A tyrosine on a helix lies at the heart of this binding site, flanked by hydrophobic and charged side chains. It belongs to the target, Mediator of RNA polymerase II transcription subunit 11 from Plasmodiidae, and the binder is a 121-residue nanobody.

Target sequence: MSDNSVSSIKRFKEITKMIETTLSQNNRVKNIMTSELYLKKKCEASLETIEHTTNQQQCYKKVSKIFIKKSKDELKNEMNDEIAQYDKHYPYLEEIRKKLVDKLANLKEQYVQAYDSIEKEANNNS

Starting binder: EVQLVESGGGLVQPGGSLRLSCAASGFTFSGVDVIGWVRRAPGKGEELVAYIMPAFDYTDYADSVKGRFTISADISKNTAYLQMNSLRVEDTAVYYCAKLYSISSIIADHWGQGTLVTVSS

Predicted starting complex, target first:
């Protein structure tokens, strides 16, 4: 009797910790995906602007708080490289995000089962 | 130049343990990198055994090895590890370290040369 009650409470606490960890991981992956999408959109906008300049116009790239002079071709290559990095990362980040969502759904089911077990044990003891 | 170098393979009895290492060079583990262990046994296809996102400490495992294998990474040493416990004959394979682009399709931009693990009595 008390071993079952202690086991149920221990399992409930373990599931709760796993939910918290999985939520934290999911939020971190979502934040990275959002940041990389923003960077891609910024690069696409920069490429459109660069396409409308002449080769003789001076171009600058902001690096932290410093502006660095760069050629039109160098900037286009850097922008395309950054866009390509997003396209490389997105598929597996989305795969992992989906796995985290599925893990959360499974943990929430386990949470309900653990709570129900505790409630049944309390009713039996009353 | 990106390189992945595996080590730690060998001959072990059933129930034994091995620790594989994957030393990376030419890049540093980042928050978005996925490092995986893929094994190929004779007459069988590739199986993604385990993978890790080192900066997130996110790991996952094939059902065939859950509870027996543990993947980890040491970002400061730029090295990933696969701790293999309770080894079985069916774990016999060449184990490859990979920098993955796709988990479900097992697509990588870089592979190691592989390390042989033989589980035999």
């Amino acid at each position: 009797m008390s071993d079952n009650s202690v086991s149920s409470i221990k399992r409930f606490k373990e599931i709760t910790k796993m939910i918290e960890t999985t939520l934290s991981q999911n939020n971190r992956v979502k934040n990275i995906m959002t940041s990389e999408l923003y960077l891609k959109k910024k690069c696409e906008a920069s490429l459109e602007t660069i396409e409308h300049t002449t080769n003789q116009q001076q171009c600058y790239k902001k690096v932290s708080k410093i502006f660095i002079k760069k050629s039109k071709d160098e900037l286009k290559n850097e922008m395309n490289d950054e866009i390509a990095q997003y396209d490389k990362h997105y598929p597996y980040l989305e795969e992992i995000r989906k796995k985290l969502v599925d893990k959360l759904a499974n943990l929430k089911e386990q949470y309900v089962q653990a709570y129900d077990s505790i409630e049944k044990e309390a009713n039996n003891n009353s | 130049e990106v390189q992945l170098v595996e080590s730690g393979g060998g001959l072990v009895q059933p129930g034994g343990s091995l620790r594989l290492s994957c030393a990376a060079s030419g890049f540093t583990f980042s928050g978005v990198d996925v490092i995986g262990w893929v094994r190929r046994a004779p007459g069988k296809g590739e199986e993604l055994v385990a993978y890790i996102m080192p900066a997130f400490d996110y790991t996952d495992y094939a059902d065939s090895v859950k509870g027996r294998f543990t993947i980890s990474a040491d970002i400061s040493k730029n090295t990933a590890y696969l701790q293999m416990n309770s080894l079985r004959v069916e774990d016999t394979a060449v184990y490859y370290c990979a920098k993955l682009y796709s988990i479900s399709s097992i697509i990588a931009d870089h592979w190691g040369q592989g390390t042989l693990v033989t589980v035999s009595s």

All structures and binding changes here are computed predictions, with no measurement to confirm them. Numbering is sequential along each chain and follows no antibody scheme.

That tyrosine is target Y92, met at the start by binder V32 and V34 from the first binding loop, CDR1. CDR2 spans two helical stretches of the target, around R28 and I96, while CDR3 reaches target K88 and E95.

## Mutant 1: Y101I

Y101I is predicted to leave the binder holding the target more tightly. In CDR3, the tyrosine rests against target K88, whereas the isoleucine only grazes target Y92. These contacts do not explain the gain, though a compact, branched side chain may suit the loop's shape. This mutant becomes the running best.

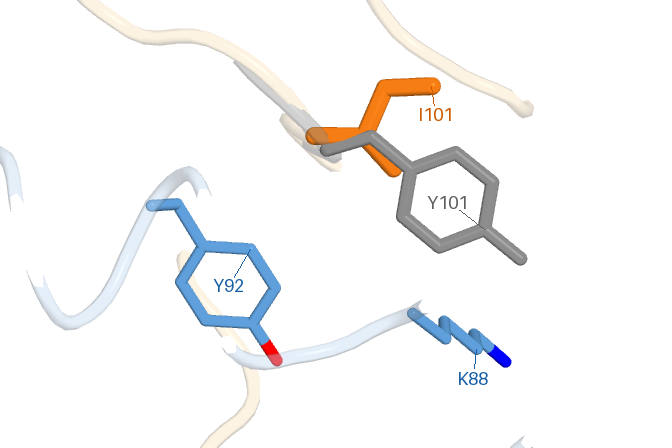
Y101I, with the old side chain in gray, the new one in orange, and target K88 and Y92 in blue. Dashes in these pictures mark polar contacts in a single prediction; the text goes by what most predictions agree on, which may be fewer bonds.

## Mutant 2: V32F

The binder bearing V32F is expected to engage the target far less tightly than the running best does. The CDR1 valine sits against target I32 and H89 and makes a backbone hydrogen bond to Y92. The mutant cannot be placed reliably, perhaps because a rigid ring is too large for this space. Valine stays.

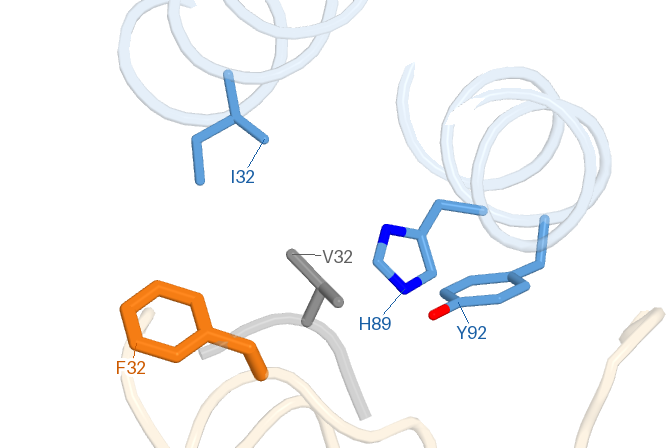
V32F laid onto the earlier design's pose, beside target I32, H89 and Y92.

## Mutant 3: I103R

A substitution is made in CDR3: I103R. The predicted outcome for binding is a steep decline. The isoleucine lies against target E95 and I96, with a backbone hydrogen bond to E95. Arginine yields no dependable bound structure and is dropped; a long, charged side chain plausibly makes a poor neighbour for target I96.

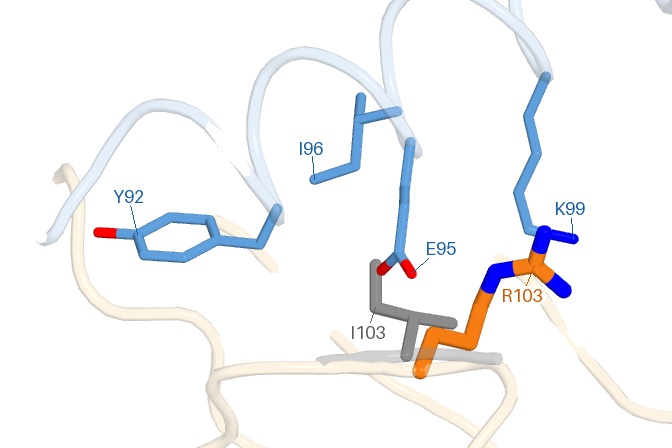
I103R superimposed on the earlier pose, with target Y92, E95, I96 and K99.

## Mutant 4: Y51L

Y51L leaves the binder with much weaker predicted binding. The CDR2 tyrosine leans on target K99, and a flat ring is a good surface for the hydrocarbon stem of a lysine. The shorter leucine may fail to supply that surface, although its contacts are uncertain. Tyrosine is kept.

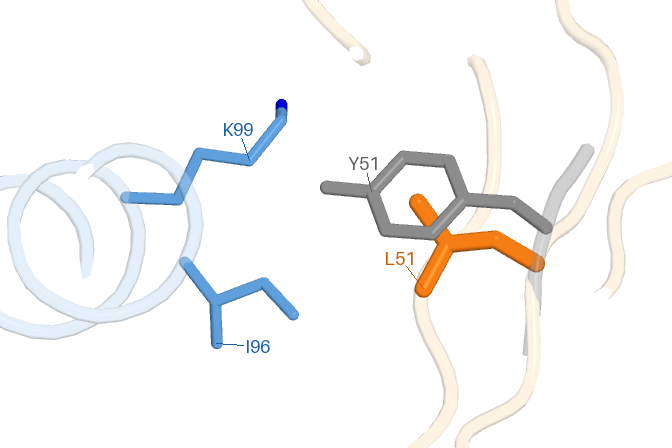
Y51L beside target I96 and K99.

## Mutant 5: D33W

With D33W, the binder is modelled to engage the target far more loosely than the running best. The CDR1 aspartate only brushes target Y92, and the mutant finds no convincing placement. So slight a contact does not account for the loss, which may reflect a role for aspartate in shaping the loop. The substitution is discarded.

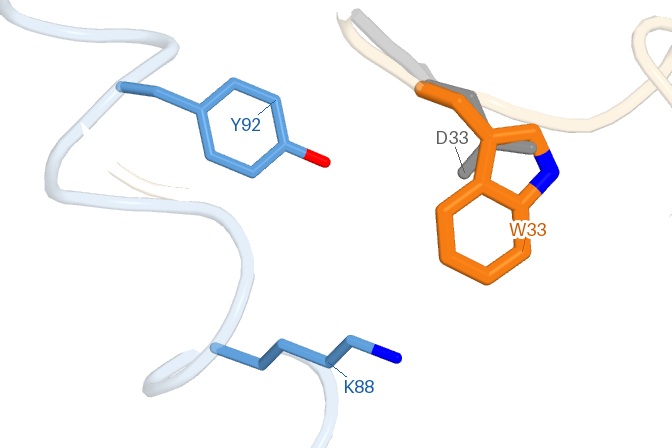
D33W overlaid on the earlier pose, near target K88 and Y92.

## Mutant 6: Y51F/Y58F/S102P/D109S

The binder receives Y51F/Y58F/S102P/D109S, and the computed outcome is a large decline. In the running best, binder Y51 meets target K99, binder Y58 covers target I96 and L100, and binder S102 hydrogen-bonds to target E95; binder D109 has no steady partner. The mutant's pose is unresolved. Lost hydroxyls or a proline-constrained CDR3 could be responsible, but no substitution can be singled out, and none is kept.

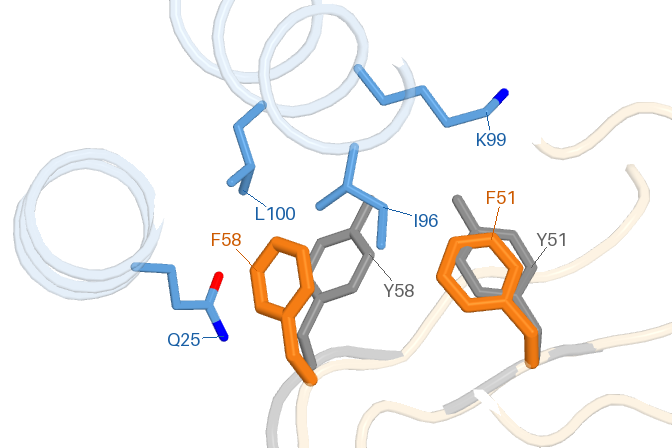
Y58F and Y51F laid onto the earlier pose, with target Q25, I96, K99 and L100.

## Mutant 7: D33W/Y51A/I101L/D109Y

D33W/Y51A/I101L/D109Y is expected to leave the binder much less tightly bound. It removes the ring lying on target K99, alters the light contacts of binder D33 and I101 with target Y92, and takes a charge from CDR3. No trustworthy pose emerges, and the set is dropped. D33W is damaging alone and may suffice here, so little can be concluded about its companions.

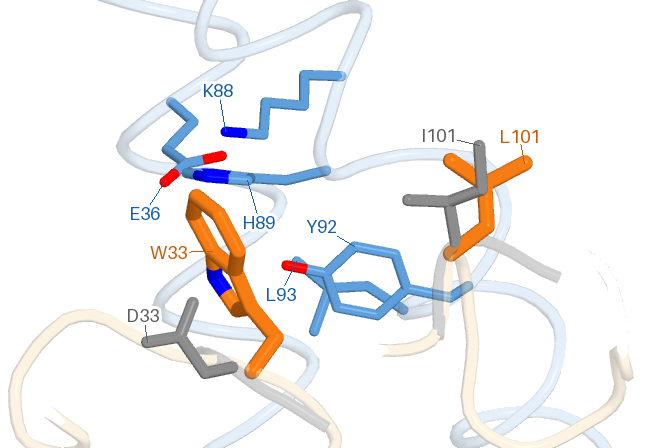
D33W and I101L on the earlier pose, with target E36, K88, H89, Y92 and L93.

## Mutant 8: I101M

The binder bearing I101M is predicted to engage the target far less tightly than the running best does. Isoleucine merely skims target Y92, yet with methionine the complex is no longer well defined. Since isoleucine also outperforms tyrosine, its branching close to the backbone may help hold CDR3 in shape. It stays.

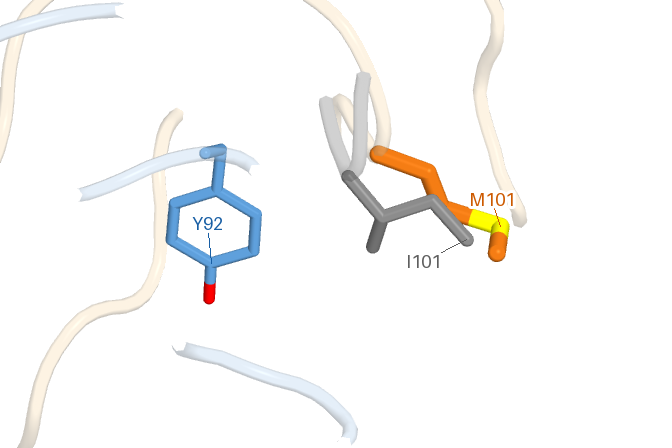
I101M next to target Y92.

## Mutant 9: D33M

CDR1 takes the substitution D33M. The modelled outcome is a sharp decline in binding, and the aspartate's faint contact with target Y92 gives way to an uncertain pose. Flexible methionine fares badly just as bulky tryptophan does, suggesting that the loop needs something small or acidic here. Aspartate is retained.

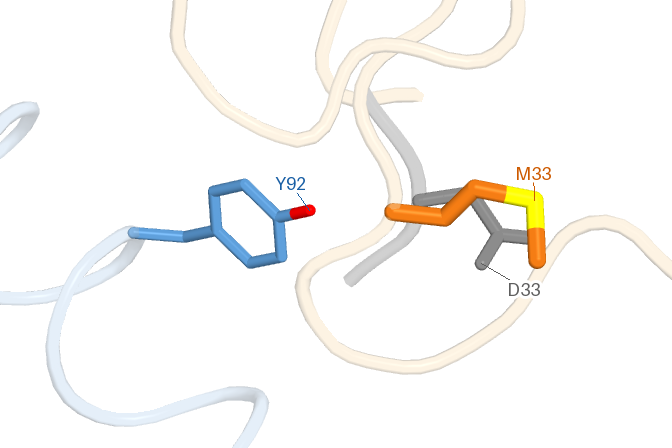
D33M next to target Y92.

## Mutant 10: G31S

G31S is predicted to leave the binder more tightly bound. The CDR1 glycine has no consistent contact, and serine only just reaches target I32. More happens elsewhere: binder Y58 meets target Q25, binder S104 adds a backbone hydrogen bond to target E95, and binder D109 forms a salt bridge with target K88, while binder S102 loses its hydrogen bond to E95. Serine allows less backbone freedom than glycine and may subtly reseat the loops. This mutant becomes the running best.

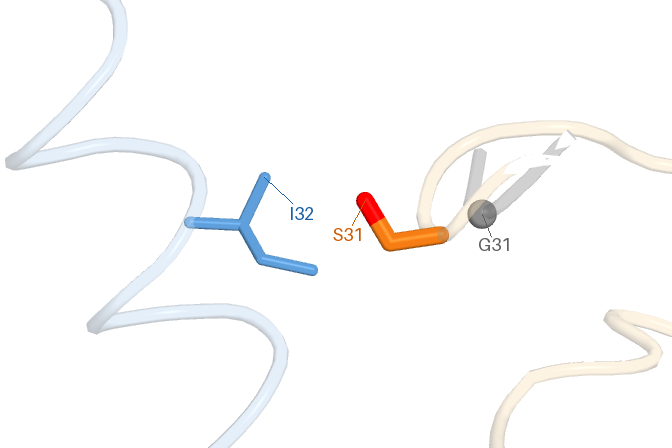
G31S beside target I32.

## Mutant 11: S102L

Carrying S102L, the binder is expected to hold the target much more weakly than the running best does. The CDR3 serine is in only glancing contact with target Y92 and E95, and the mutant has no reliable placement. A branched, wholly nonpolar side chain may fit poorly so near the glutamate. Leucine is not adopted.

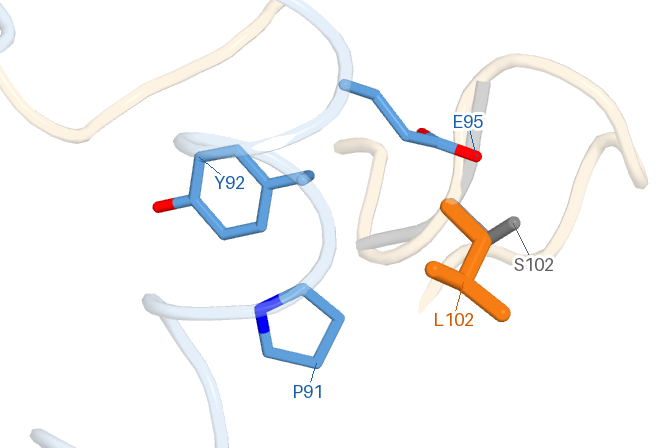
S102L overlaid on the earlier pose, with target P91, Y92 and E95.

## Mutant 12: V34Y/I101W/S104R/D109Q

The binder is changed by V34Y/I101W/S104R/D109Q, and predicted binding falls steeply. Beforehand, binder V34 rests on target Y92, binder S104 hydrogen-bonds to target E95, and binder I101 and D109 both press against target K88, the latter with a salt bridge. Afterwards no pose is credible. Crowding by larger side chains or loss of the charge pair could explain this, but the effects cannot be separated. The running best stands.

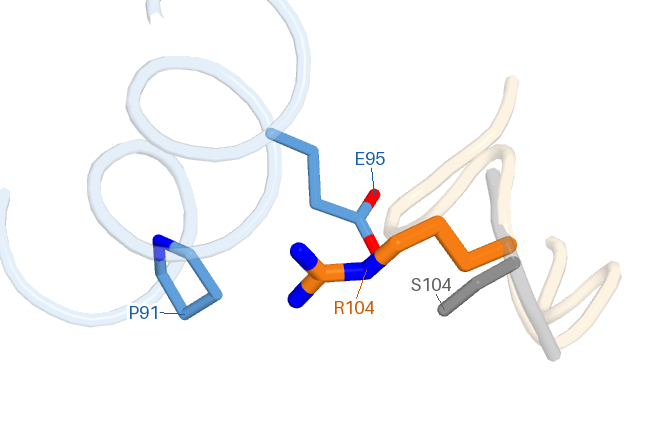
S104R laid onto the earlier pose, near target P91 and E95.

## Mutant 13: V32I/V34I/F56I/S102R

V32I/V34I/F56I/S102R is computed to leave the binder gripping the target far more tightly. Binder I32 keeps the valine's contact with target H89 and backbone hydrogen bond to Y92, and also reaches target I32. Binder I34 extends from target Y92 to I96. Binder I56 gives up the phenylalanine's contact with target I32, but stays on target R28 and V29 and gains a backbone hydrogen bond to Q25. Binder R102 lies against target P91, where serine only brushed Y92 and E95.

Elsewhere, binder M53 and I103 gain packing against target L93 and E95 respectively, and binder Y58 leaves target Q25. Fuller hydrophobic packing is a plausible cause, though credit belongs to the whole set, which is carried forward as the running best.

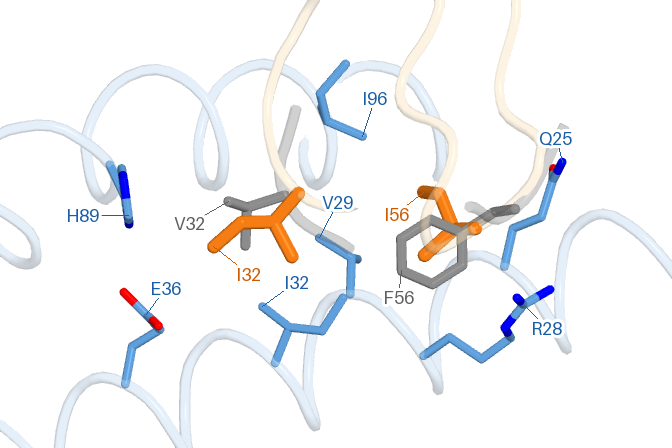
F56I and V32I among target Q25, R28, V29, I32, E36, H89 and I96.

## Mutant 14: Y51F/Y58F/I103A/S104T

The binder bearing Y51F/Y58F/I103A/S104T is predicted to engage the target far less tightly than the running best does. Both phenylalanines contact target I96 and K99, and binder F58 still covers target L100. However, binder A103 leaves target E95 and I96 for Y92, and positions 103 and 104 lose their backbone hydrogen bonds to E95, although threonine keeps a side-chain bond.

Binder I32 also trades its contact with target I32 and its bond to Y92 for contact with E36, and binder I56 leaves target V29. A new salt bridge from binder D60 to target K99 and packing of binder L100 on target Y92 do not compensate. The binder seems to shift as its hold on E95 loosens, and the set is discarded.

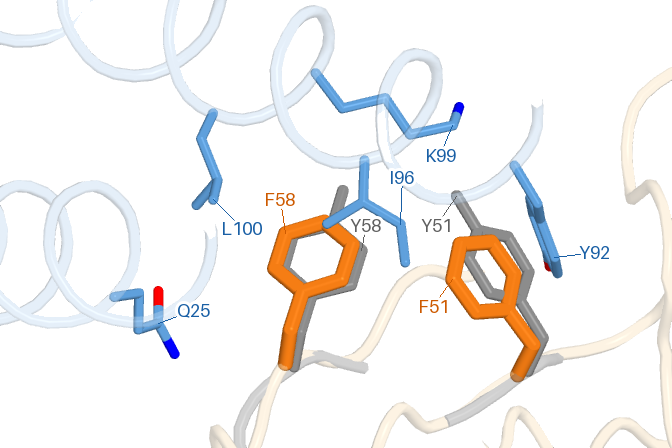
Y58F and Y51F with target Q25, Y92, I96, K99 and L100.

## Mutant 15: I34V

A reversion is made in CDR1: I34V. The predicted outcome is essentially no change. Valine stays on target Y92 but no longer reaches I96, while binder I103 picks up contact with Y92. V34I therefore appears dispensable to the gain in mutant 13. The running best keeps isoleucine.

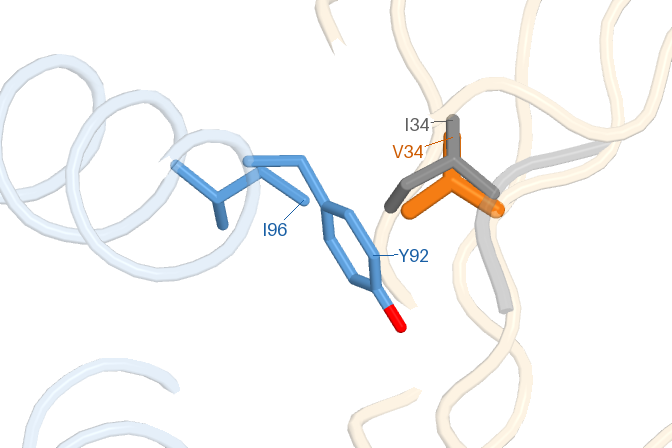
I34V beside target Y92 and I96.

## Mutant 16: D57L

D57L is expected to leave the binder bound about as tightly as before. This CDR2 position keeps its backbone hydrogen bond to target Q25 but loses its salt bridge with R28, and binder I56 slips off target V29. The salt bridge apparently adds little, as is common for charge pairs exposed to water. Aspartate remains.

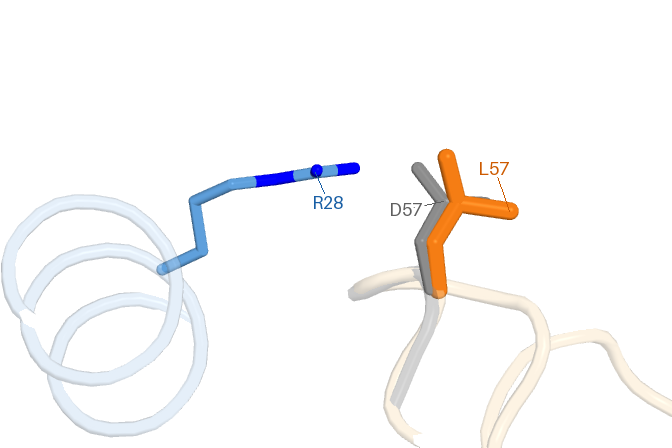
D57L beside target R28.

## What the target wants

The best design overall is mutant 13, which carries G31S/V32I/V34I/F56I/Y101I/S102R and is predicted to bind far more tightly than the start.

Final sequence: EVQLVESGGGLVQPGGSLRLSCAASGFTFSSIDIIGWVRRAPGKGEELVAYIMPAIDYTDYADSVKGRFTISADISKNTAYLQMNSLRVEDTAVYYCAKLIRISSIIADHWGQGTLVTVSS

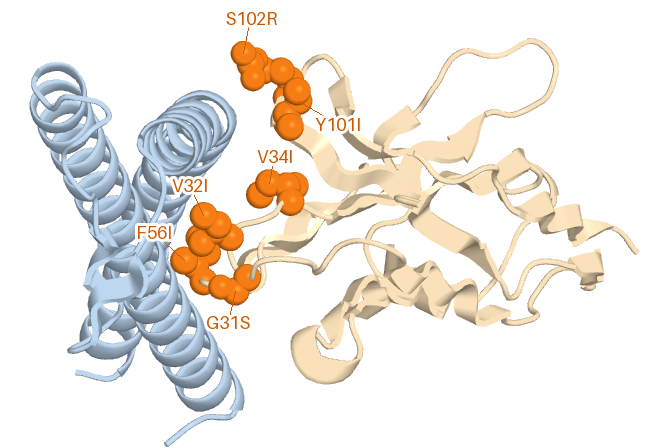
The whole final complex, with the target in pale blue, the binder in pale orange, and side chains that differ from the start as orange spheres.

The predictions favor medium-sized aliphatic side chains around target Y92 and I96: isoleucine at binder positions 32 and 103, and isoleucine or valine at 34. In CDR2, the favored design has tyrosines at 51 and 58 covering target I96, K99 and L100, methionine at 53 on target L93, and isoleucine at 56 on target R28 and V29. In CDR3, binder I103 and S104 hydrogen-bond to target E95, binder I101 and D109 meet target K88, and binder R102 lies on target P91. Serine at binder position 31 and aspartate at 33 are preferred despite little direct contact, whereas the charge at 57 appears optional.

The predictions disfavor a ring at binder position 32, large hydrophobic residues at 33, leucine at 51 or 102, methionine or tyrosine at 101, arginine at 103, and combinations that give up the backbone hydrogen bonds to target Y92 and E95.